The target is a bacterial [ribosomal protein bS18]-alanine N-acetyltransferase, with this sequence: MTPSDVPEVARIETTAFSTPWSEETFNSLLKRSGVELWVAEWGDELAAYAILWKVLDEGELANIAVRCDLRGRGIGSGLLSRMLEVAEDSGVRSLYLEVRESNGLAREMYARRGFHEIGVRKGYYEGPREDARVLKKSLAGA

The binder is an antibody Fv whose variable domains start as: VH: QITLKESGPTLVKPTQTLTLTCTVSGFSLLYYAVHWIRQPPGKALEWLGVIYHRGDPVYNAAFMSRLTITKDNSKNQVVLTMNNMDPVDTATYYCARSGVILLYLDYWGQGTLVTVSS VL: DIQMTQSPSSLSASVGDRVTITCKASQDINDLVAWYQQKPGKAPKLLIYDASTRYTGVPDRFSGSGYGTDFTFTISSLQPEDIATYFCQQYYTNRGTFGQGTKLEIK

Folding the sequences together gives this model.
């Protein structure tokens, strides 16, 4: 992710979350070490972004979002593969994420990638209010 | 240095509103959640609520009606507001941080004792 | 809500003893348990997360185990500086629940 990507990333953010981050927030993240900020393109258009950071030897995939009009094309799955490589290269031993209860497609995609359900966050999501499933994948590295 | 420090009044009267500020340093409120926990003298820890990195709070149901947690990322501050204080609310109040998904509490503030007395 | 029942409520042991504290969850919480040490007049300090993983800088004499509902925290050889109250906490949900604590004293 580069500064020139930020306007479109912020636009995807506003369509994906009820409490979206601003462009200024994303620009501040680009200046920080220890945060992995990645984008995926479809053709010459920015289609998706992902955010990963570490808590000790554990990784949090804090966000992965695909542009609404480009969903269902394998873009999110490809970006996830890249984030798994980034996590392994960074010495992350376990990677964690949260997903809406109702998002069966994403949950199935994560299950195929070796993620397992380990917890529930009651009422975590808003717009609409919904539980989150907490998923974990153990990584071969460290 | 990662630090959290609670500040605010140490004495409030019944029915008054308590406001506590957690000032953080050495980490970003963009990557971490902050929790409020209290401990009445000689008793167990009691979880009050959390504010996530995007600013979404979640509260203990027993306190939902009188509890508000907010934050200001630019000031590195998390604010607890608790209405209608009662002598049973006398406790040491802590702020503590967690990851946004991994909710164990790796750094705690020193705590501040709040006494609710006429 | 998930209840964490901790036992014993208090414990007295000699330096060098093996100390065991247990925590039982009211439902299956996988391995999402942390253990904290709180010395008198101080804030709690994280010792163990994910049931069995020692936090950075925590001495090897502290360990944890368990999965599902039954969790164990062990001090393999008690030291004088280990006088404290110990708490378990579940984080399977975002409404974290603490055990009532175990007060550990030296004989």
């Amino acid at each position: 992710m580069t500064p020139s990507d930020v306007p479109e990333v912020a636009r995807i953010e506003t369509t994906a979350f009820s409490t979206p981050w601003s462009e200024e927030t994303f620009n501040s993240l680009l200046k920080r070490s220890g945060v992995e900020l990645w984008v995926a393109e479809w053709g010459d258009e920015l289609a998706a972004y992902a955010i990963l950071w570490k808590v000790l030897d554990e990784g949090e995939l804090a966000n992965i979002a695909v542009r609404c009009d480009l969903r269902g094309r394998g873009i999110g799955s490809g970006l996830l593969s890249r984030m798994l490589e980034v996590a392994e290269d960074s010495g992350v031993r376990s990677l964690y994420l949260e997903v809406r209860e109702s998002n069966g497609l994403a949950r199935e995609m994560y299950a195929r990638r070796g993620f397992h359900e380990i917890g529930v966050r009651k009422g975590y999501y808003e717009g609409p209010r919904e539980d989150a499933r907490v998923l974990k994948k153990s990584l071969a590295g460290a | 240095q990662i630090t959290l420090k609670e500040s605010g009044p140490t004495l409030v009267k019944p029915t008054q509103t308590l406001t506590l500020t957690c000032t953080v340093s050495g980490f970003s409120l963009l990557y971490y959640a902050v929790h409020w926990i209290r401990q009445p003298p000689g008793k167990a820890l009691e979880w009050l609520g959390v504010i996530y990195h995007r600013g979404d709070p979640v509260y203990n149901a027993a306190f939902m009606s009188r509890l508000t947690i907010t934050k200001d990322n630019s000031k590195n501050q998390v604010v607890l507001t608790m209405n209608n204080m009662d002598p049973v609310d006398t406790a040491t109040y802590y702020c503590a941080r967690s990851g946004v998904i991994l909710l164990y509490l790796d750094y705690w503030g020193q705590g501040t004792l709040v006494t609710v007395s006429s | 809500d998930i209840q964490m029942t901790q036992s014993p409520s208090s414990l007295s042991a000699s330096v060098g003893d093996r100390v065991t504290i247990t925590c039982k969850a009211s439902q299956d919480i996988n391995d999402l348990v942390a253990w904290y040490q709180q010395k008198p007049g101080k804030a709690p300090k994280l010792l163990i997360y994910d049931a069995s993983t020692r936090y950075t800088g925590v001495p090897d004499r502290f360990s944890g185990s368990g999965y599902g509902t039954d969790f164990t925290f062990t001090i393999s050889s008690l030291q004088p500086e280990d006088i404290a109250t110990y708490f378990c906490q579940q984080y399977y949900t975002n409404r974290g629940t603490f055990g009532q604590g175990t007060k550990l004293e030296i004989k």

Numbering runs sequentially along each chain, without an antibody scheme. The site centers on a set of target strands, where heavy-chain CDR3 lies against W53, E58, E60 and Y96. To one side, heavy-chain CDR1 and CDR2 reach helices and loops carrying target E13, W21, L29 and R32. The light chain covers target L56 and D57 and the stretch from I118 to K122.

All structures and binding effects here are computed, so however plausible they look, none is a measurement. Each step makes one swap in the template, the best design so far, and ranks the variant against it.

## Step 1: light-chain N94->S

In CDR3, light-chain N94 rests against target R121 and hydrogen-bonds to the backbone of target K122. With serine in its place, predicted binding is sharply reduced, and the starting design remains the template.

The variant has no reliable modelled pose, so its contacts are unknown. Serine is also polar, but it may be too short to reach the backbone that asparagine holds.

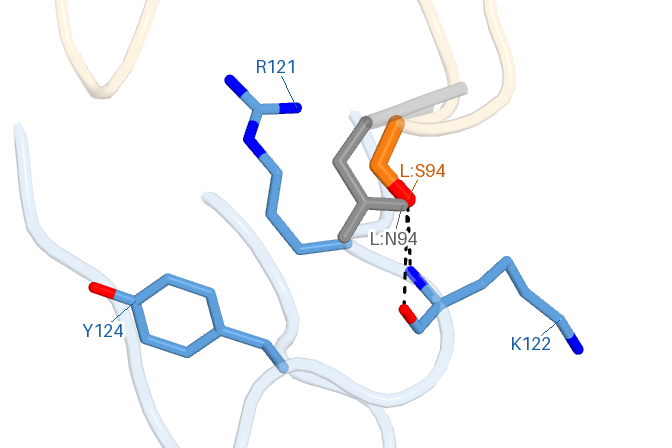
Light-chain N94->S, with the old side chain in gray, the new one in orange, and target R121, K122 and Y124 in blue. Each close-up shows one of several predicted models, with close polar atoms joined by dashes; the text counts only contacts that most of the models share.

## Step 2: heavy-chain V100->I

Heavy-chain V100 touches target W53 with its side chain and hydrogen-bonds to target E60 through its backbone. Isoleucine, one carbon larger, is predicted to destabilize the complex, so valine stays.

I100 keeps W53 and reaches target A62, but the bond to E60 disappears. Heavy-chain L102 also leaves E60, and heavy-chain Y104 loses its hydrogen bond to target E58. The extra bulk probably nudges CDR3 away from these glutamates.

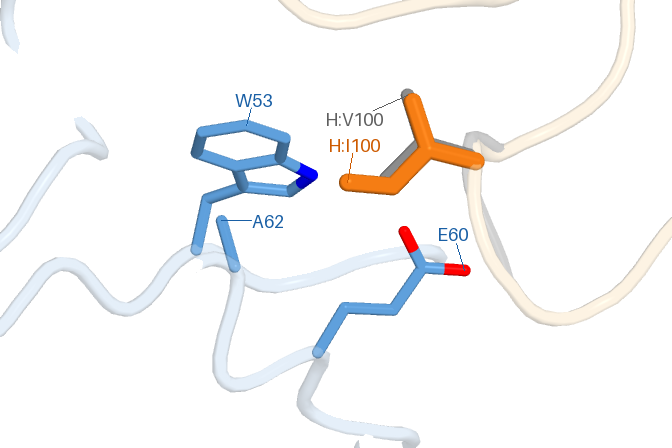
Heavy-chain V100->I beside target W53, E60 and A62.

## Step 3: light-chain Y55->F

Light-chain Y55, in CDR2, leans on target L56. Phenylalanine keeps the ring and removes only the hydroxyl. Predicted binding is greatly reduced, and the swap is dropped.

The variant cannot be placed on the target with confidence. The contact with leucine does not explain this, since either ring should suit a nonpolar partner.

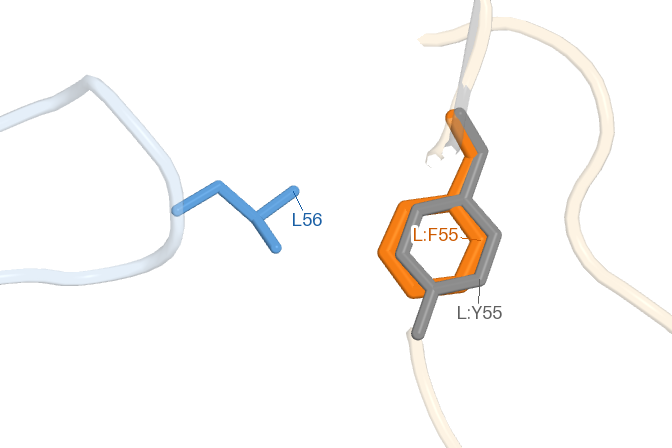
Light-chain Y55->F near target L56, with the variant laid onto the earlier design's pose.

## Step 4: heavy-chain R54->M

From CDR2, heavy-chain R54 forms a salt bridge with target E13 and lies against target F17 and W21. The swap to methionine is predicted to destabilize the complex severely, and the template keeps arginine.

No dependable pose emerges. Methionine is long, flexible and well suited to aromatic neighbors, but it cannot pair with glutamate, so the missing positive charge is the likely cause.

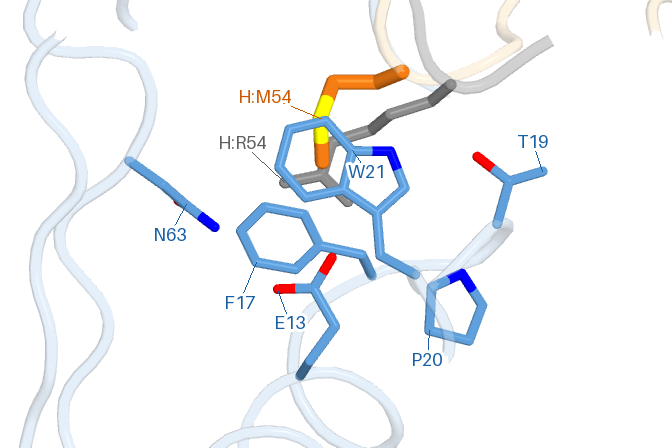
Heavy-chain R54->M among target E13, F17, T19, P20, W21 and N63.

## Step 5: heavy-chain L103->Y

Heavy-chain L103 sits against target R121, and the swap offers that arginine an aromatic ring. Predicted binding is reduced by a wide margin, so leucine is retained.

The modelled complex is too uncertain to show new contacts. Tyrosine can stack with arginine, but it needs room and a suitable angle, which this part of CDR3 may not provide.

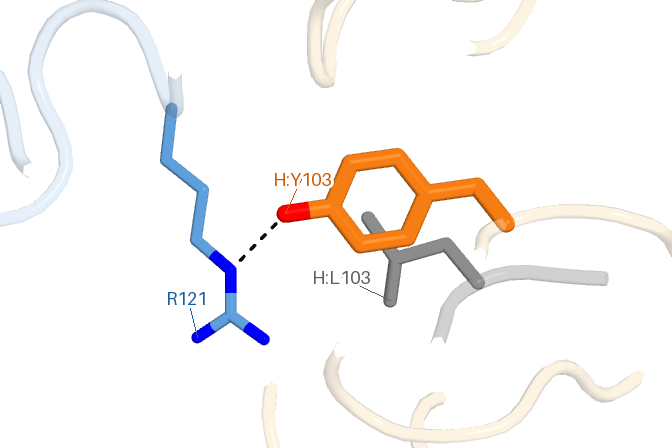
Heavy-chain L103->Y next to target R121.

## Step 6: light-chain Y91->H

Light-chain Y91 uses its backbone to hydrogen-bond to target R121. With the smaller, more polar ring of histidine, predicted binding is improved, and H91 enters the template.

In this model H91 only grazes R121, so the contacts do not account for the gain. Histidine might influence how light-chain CDR3 settles against the rest of the antibody.

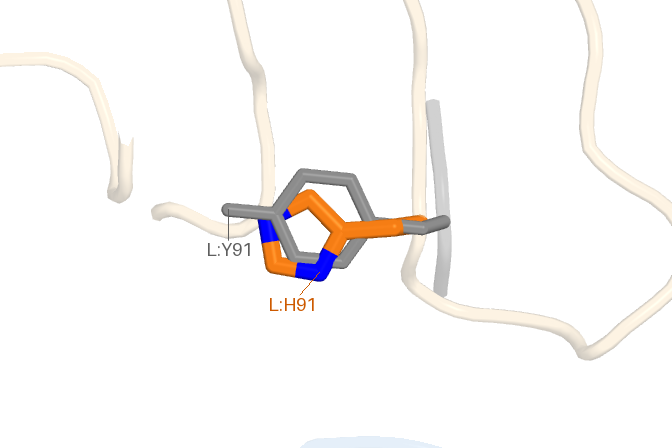
Light-chain Y91->H, with no target residue close enough to be drawn.

## Step 7: heavy-chain V100->Y

Heavy-chain V100, still touching target W53 and bonded through its backbone to target E60, now becomes tyrosine. This is predicted to destabilize the complex strongly, and the template stands.

Y100 contacts target W53, E60 and A62, and its backbone bond moves to target R121. Heavy-chain Y31 gains a hydrogen bond to target R32, and light-chain N94 gains contact with target K122. However, heavy-chain I101 loses its backbone bond to E60, while heavy-chain L102 and L30 leave target E58 and L29, respectively. As with isoleucine, a larger residue seems to loosen the loop's hold on E60, and new contacts do not repay that loss.

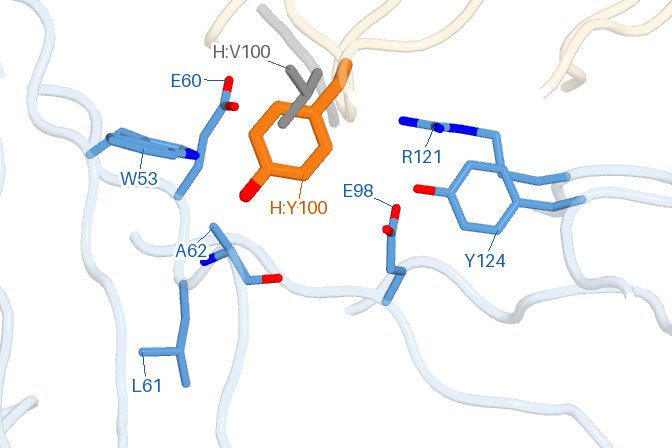
Heavy-chain V100->Y with nearby target residues, including W53, E60, A62 and R121.

## Step 8: heavy-chain I101->L

Heavy-chain I101 nestles among target E60, Y96, L97 and E98, with backbone hydrogen bonds to target E60 and R121. Leucine has the same atoms but branches one carbon farther out. Predicted binding is heavily reduced, and isoleucine stays.

There is no trustworthy pose to inspect. In such close surroundings, moving the branch could spoil both the side chain's fit and the backbone geometry that supports the hydrogen bonds.

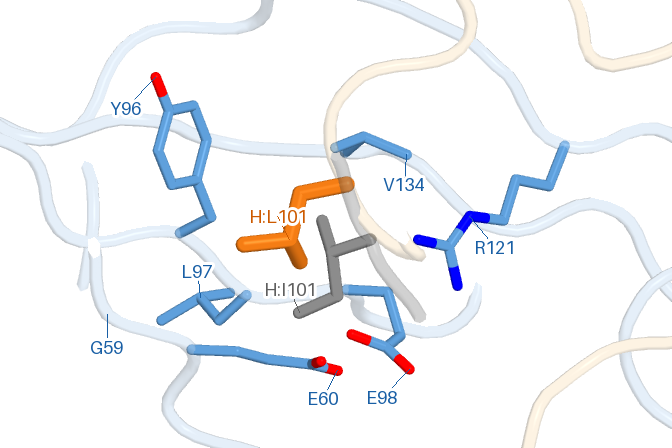
Heavy-chain I101->L amid target residues including E60, Y96, L97, E98 and R121.

## Step 9: light-chain R95->F

Light-chain R95, in CDR3, has no consistent contact with the target. Phenylalanine here is predicted to stabilize the complex and is carried forward alongside light-chain H91.

F95 lies against target K122. An aromatic face suits the hydrocarbon stem of lysine, and removing a positive charge near target R121 and K122 may also help. This swap cannot separate the two effects.

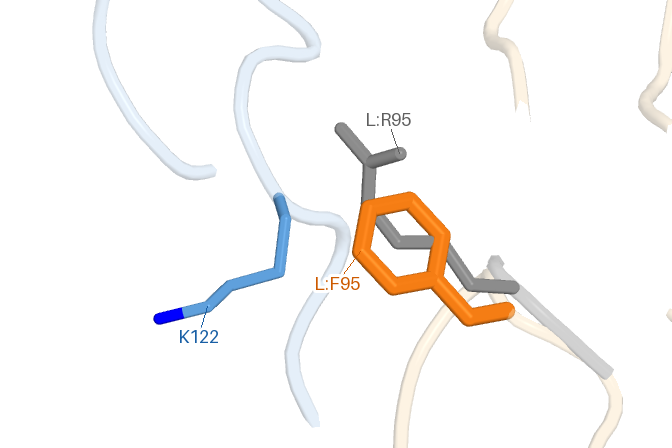
Light-chain R95->F beside target K122.

## Step 10: heavy-chain D106->S

Near the end of CDR3, heavy-chain D106 touches target L56. When it becomes serine, predicted binding is greatly reduced, so the template keeps aspartate.

S106 makes no lasting target contact. Heavy-chain Y32 also loses target V55, and light-chain Y49 loses a hydrogen bond to the backbone of L56. Aspartate is an unlikely partner for leucine, so its main role may be to shape the base of CDR3 and position its neighbors.

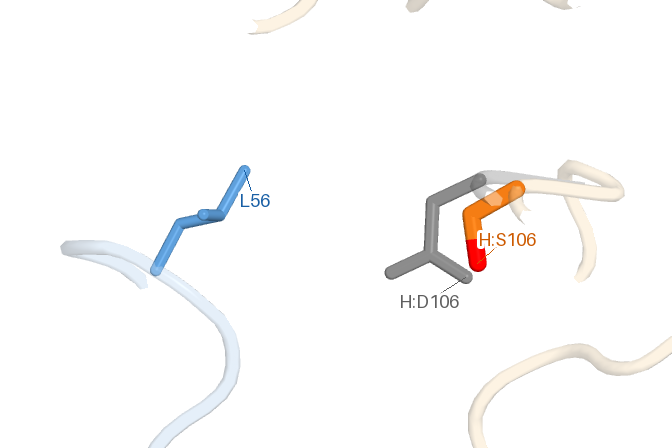
Heavy-chain D106->S near target L56.

## Step 11: heavy-chain Y31->Q

Heavy-chain Y31, in CDR1, spreads across target L29, R32, V35 and W53. Glutamine exchanges its ring for a flexible chain ending in an amide. Predicted binding is improved, and this variant becomes the template.

Q31 gives up L29, keeps V35 and W53, and hydrogen-bonds to R32. Next door, heavy-chain L30 gains contact with target W21. Glutamine probably suits this mixed patch because it gives arginine an acceptor while still reaching the nonpolar residues.

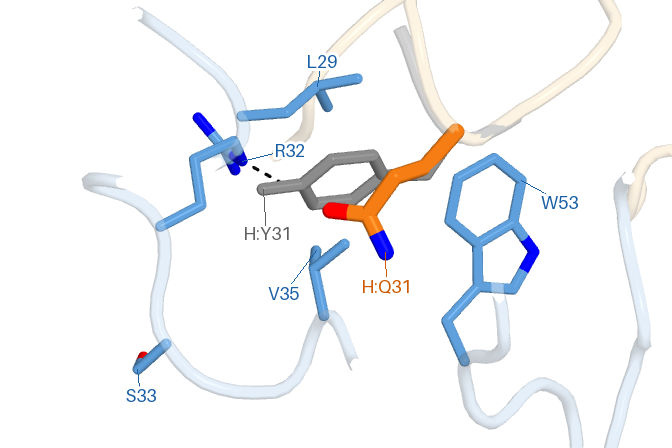
Heavy-chain Y31->Q with target L29, R32, S33, V35 and W53.

## Step 12: light-chain H91->Y

In the current template, light-chain H91 makes a backbone hydrogen bond to target R121. Returning it to tyrosine leaves predicted binding essentially unchanged, and histidine remains.

Y91 makes the same bond. Heavy-chain L102 gains contact with target E60, and heavy-chain Y104 touches target V55 and hydrogen-bonds to target E58. Meanwhile, heavy-chain Y32 loses V55, and light-chain Y49 loses its bond to the target L56 backbone. These shifts may cancel, and histidine's earlier advantage appears to depend on the surrounding sequence.

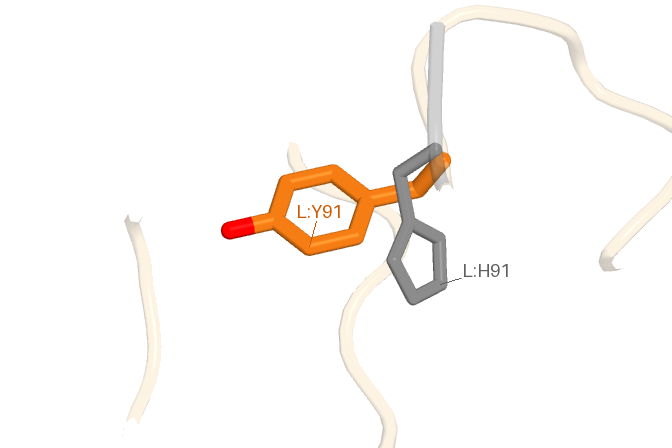
Light-chain H91->Y, with no target residue near enough to appear.

## Step 13: light-chain G96->L

Light-chain G96 has no persistent target contact. Giving this CDR3 position a leucine side chain is predicted to stabilize the complex, and L96 joins the template.

Leucine has no regular partner on the target either. The gains and losses elsewhere match those of step 12, including the bond from heavy-chain Y104 to target E58. Since they brought no benefit there, they cannot alone explain this result. Leucine may stiffen the loop or fill space between the antibody's two domains.

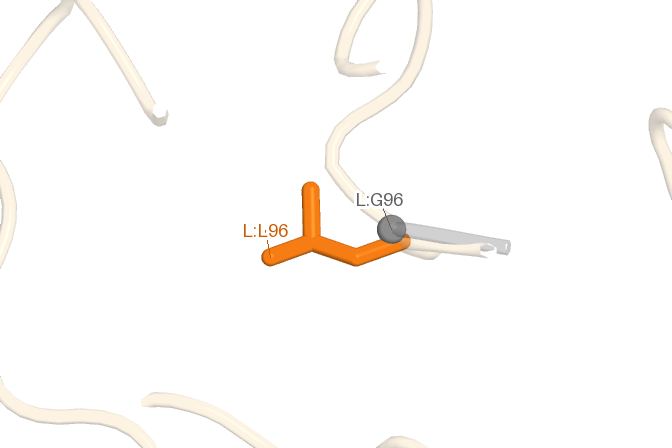
Light-chain G96->L, with no target residue within drawing range.

## Step 14: heavy-chain Q31->G

Heavy-chain Q31 hydrogen-bonds to target R32 and touches target V35 and W53. Glycine removes the side chain altogether. Predicted binding is sharply reduced, and glutamine is kept.

G31 only brushes W53. Heavy-chain V100, L102 and Y104 lose their side-chain packing against target W53, E60 and V55, respectively, although heavy-chain R54 gains a hydrogen bond to target N63. The side chain at heavy-chain position 31 probably helps seat CDR3 as well as making its own contacts.

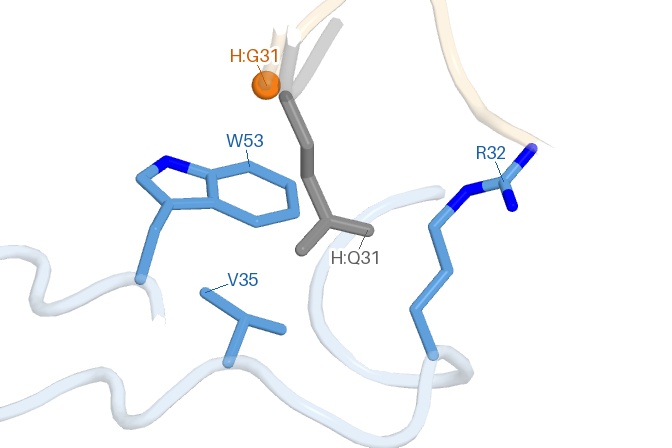
Heavy-chain Q31->G beside target R32, V35 and W53.

## Step 15: light-chain T53->K

Light-chain T53, in CDR2, hydrogen-bonds to target R93. With lysine there, predicted binding is about the same, and the template keeps threonine.

K53 forms salt bridges with target D57 and E58, but it also sits near the like charge of R93, and light-chain D50 loses its salt bridge to that arginine. On a patch carrying both charges, the added attraction seems to be offset by these costs.

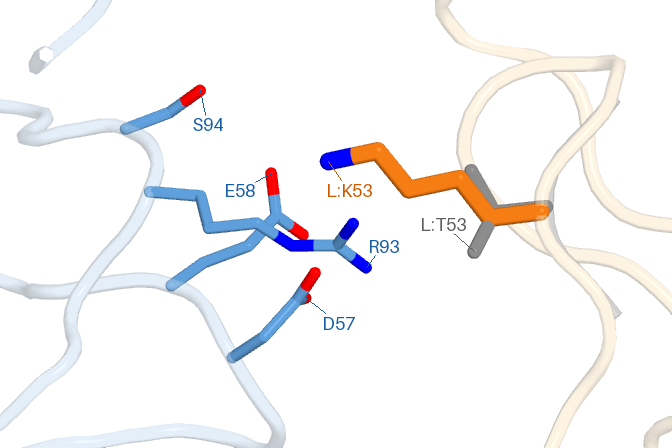
Light-chain T53->K among target D57, E58, R93 and S94.

## Step 16: heavy-chain L103->Y

Heavy-chain L103 still rests against target R121, and the swap from step 5 recurs in the updated template. It is predicted to destabilize the complex, by a smaller margin than before, and is not adopted.

Y103 keeps the contact with R121, and light-chain Y49 gains packing against target D57. Yet heavy-chain L102 loses its packing against target E60, and heavy-chain Y104 loses both target V55 and its bond to target E58. The larger ring probably displaces its loop neighbors, which would fit both results.

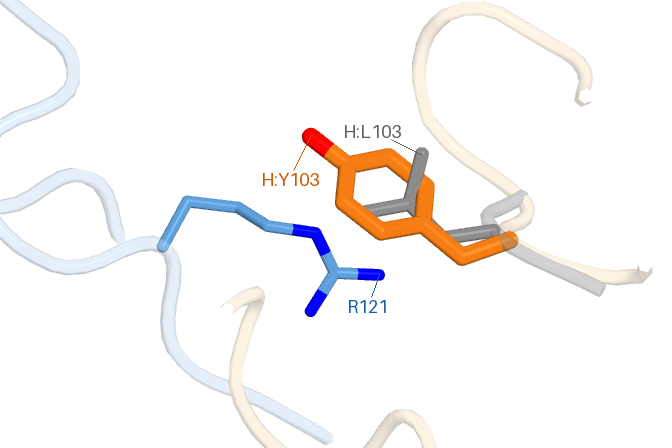
Heavy-chain L103->Y alongside target R121.

## Step 17: light-chain Y49->D

Light-chain Y49, a framework residue, lies against target L56 and hydrogen-bonds to target D57. On swapping it for aspartate, predicted binding is greatly reduced, so tyrosine stays.

D49 keeps neither interaction and puts a negative charge near target E58. Heavy-chain L102 loses its packing against target E60, and heavy-chain Y104 leaves target V55 and L56. Charge repulsion and the missing ring probably both contribute.

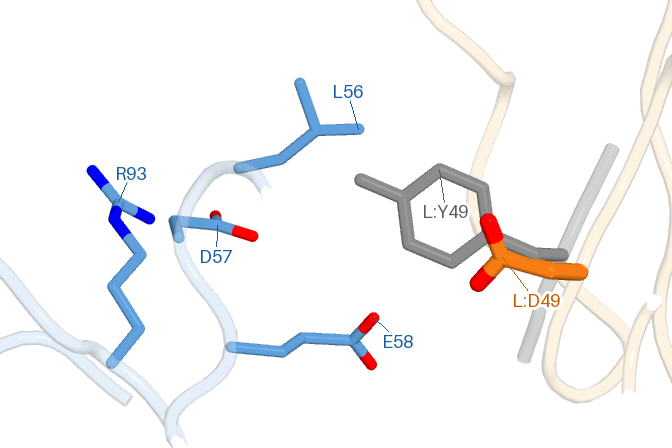
Light-chain Y49->D with target L56, D57, E58 and R93.

## The resulting design

The best design overall carries heavy-chain Y31->Q and light-chain Y91->H, R95->F and G96->L: VH: QITLKESGPTLVKPTQTLTLTCTVSGFSLLQYAVHWIRQPPGKALEWLGVIYHRGDPVYNAAFMSRLTITKDNSKNQVVLTMNNMDPVDTATYYCARSGVILLYLDYWGQGTLVTVSS VL: DIQMTQSPSSLSASVGDRVTITCKASQDINDLVAWYQQKPGKAPKLLIYDASTRYTGVPDRFSGSGYGTDFTFTISSLQPEDIATYFCQQHYTNFLTFGQGTKLEIK

Its predicted binding is greatly improved over the start, and its interface is modelled with confidence.

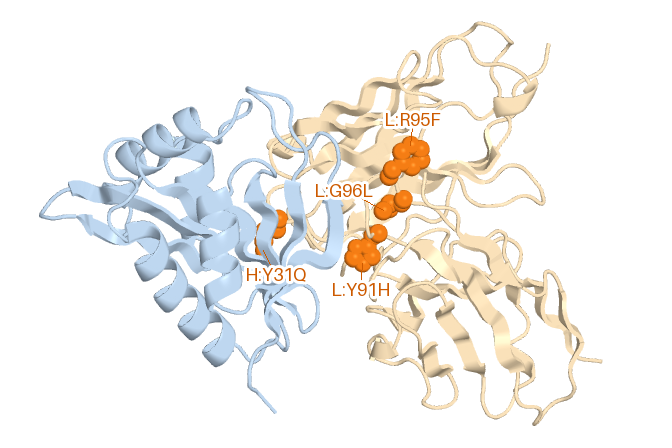
The whole final complex, with the target in pale blue, the binder in pale orange, and side chains that differ from the start as orange spheres.

## What this target wants

The predictions favor a closely fitted heavy-chain CDR3 whose backbone hydrogen-bonds to target E60. That means compact aliphatic side chains at heavy-chain V100, I101 and L103, with L102 and Y104 reaching target E58. On the flanks, they favor a positive charge at heavy-chain 54 for target E13, and glutamine at heavy-chain 31 for target R32 and its nonpolar neighbors. Light-chain Y49 and Y55 and heavy-chain D106 are preferred around target L56, as is light-chain N94 at the target K122 backbone.

Light-chain CDR3 offers the most room for predicted gains, with phenylalanine at 95 and leucine at 96, while histidine and tyrosine at 91 rank alike in the later comparison. The hydrophobic pair may act indirectly, since neither residue is among the final design's target contacts.

The predictions argue against adding bulk at heavy-chain 100 or 103, moving the branch at 101, shortening side chains that reach polar partners, or adding negative charge near target E58. Even conservative swaps can carry large predicted costs here, and any new contact has to be weighed against those its neighbors lose.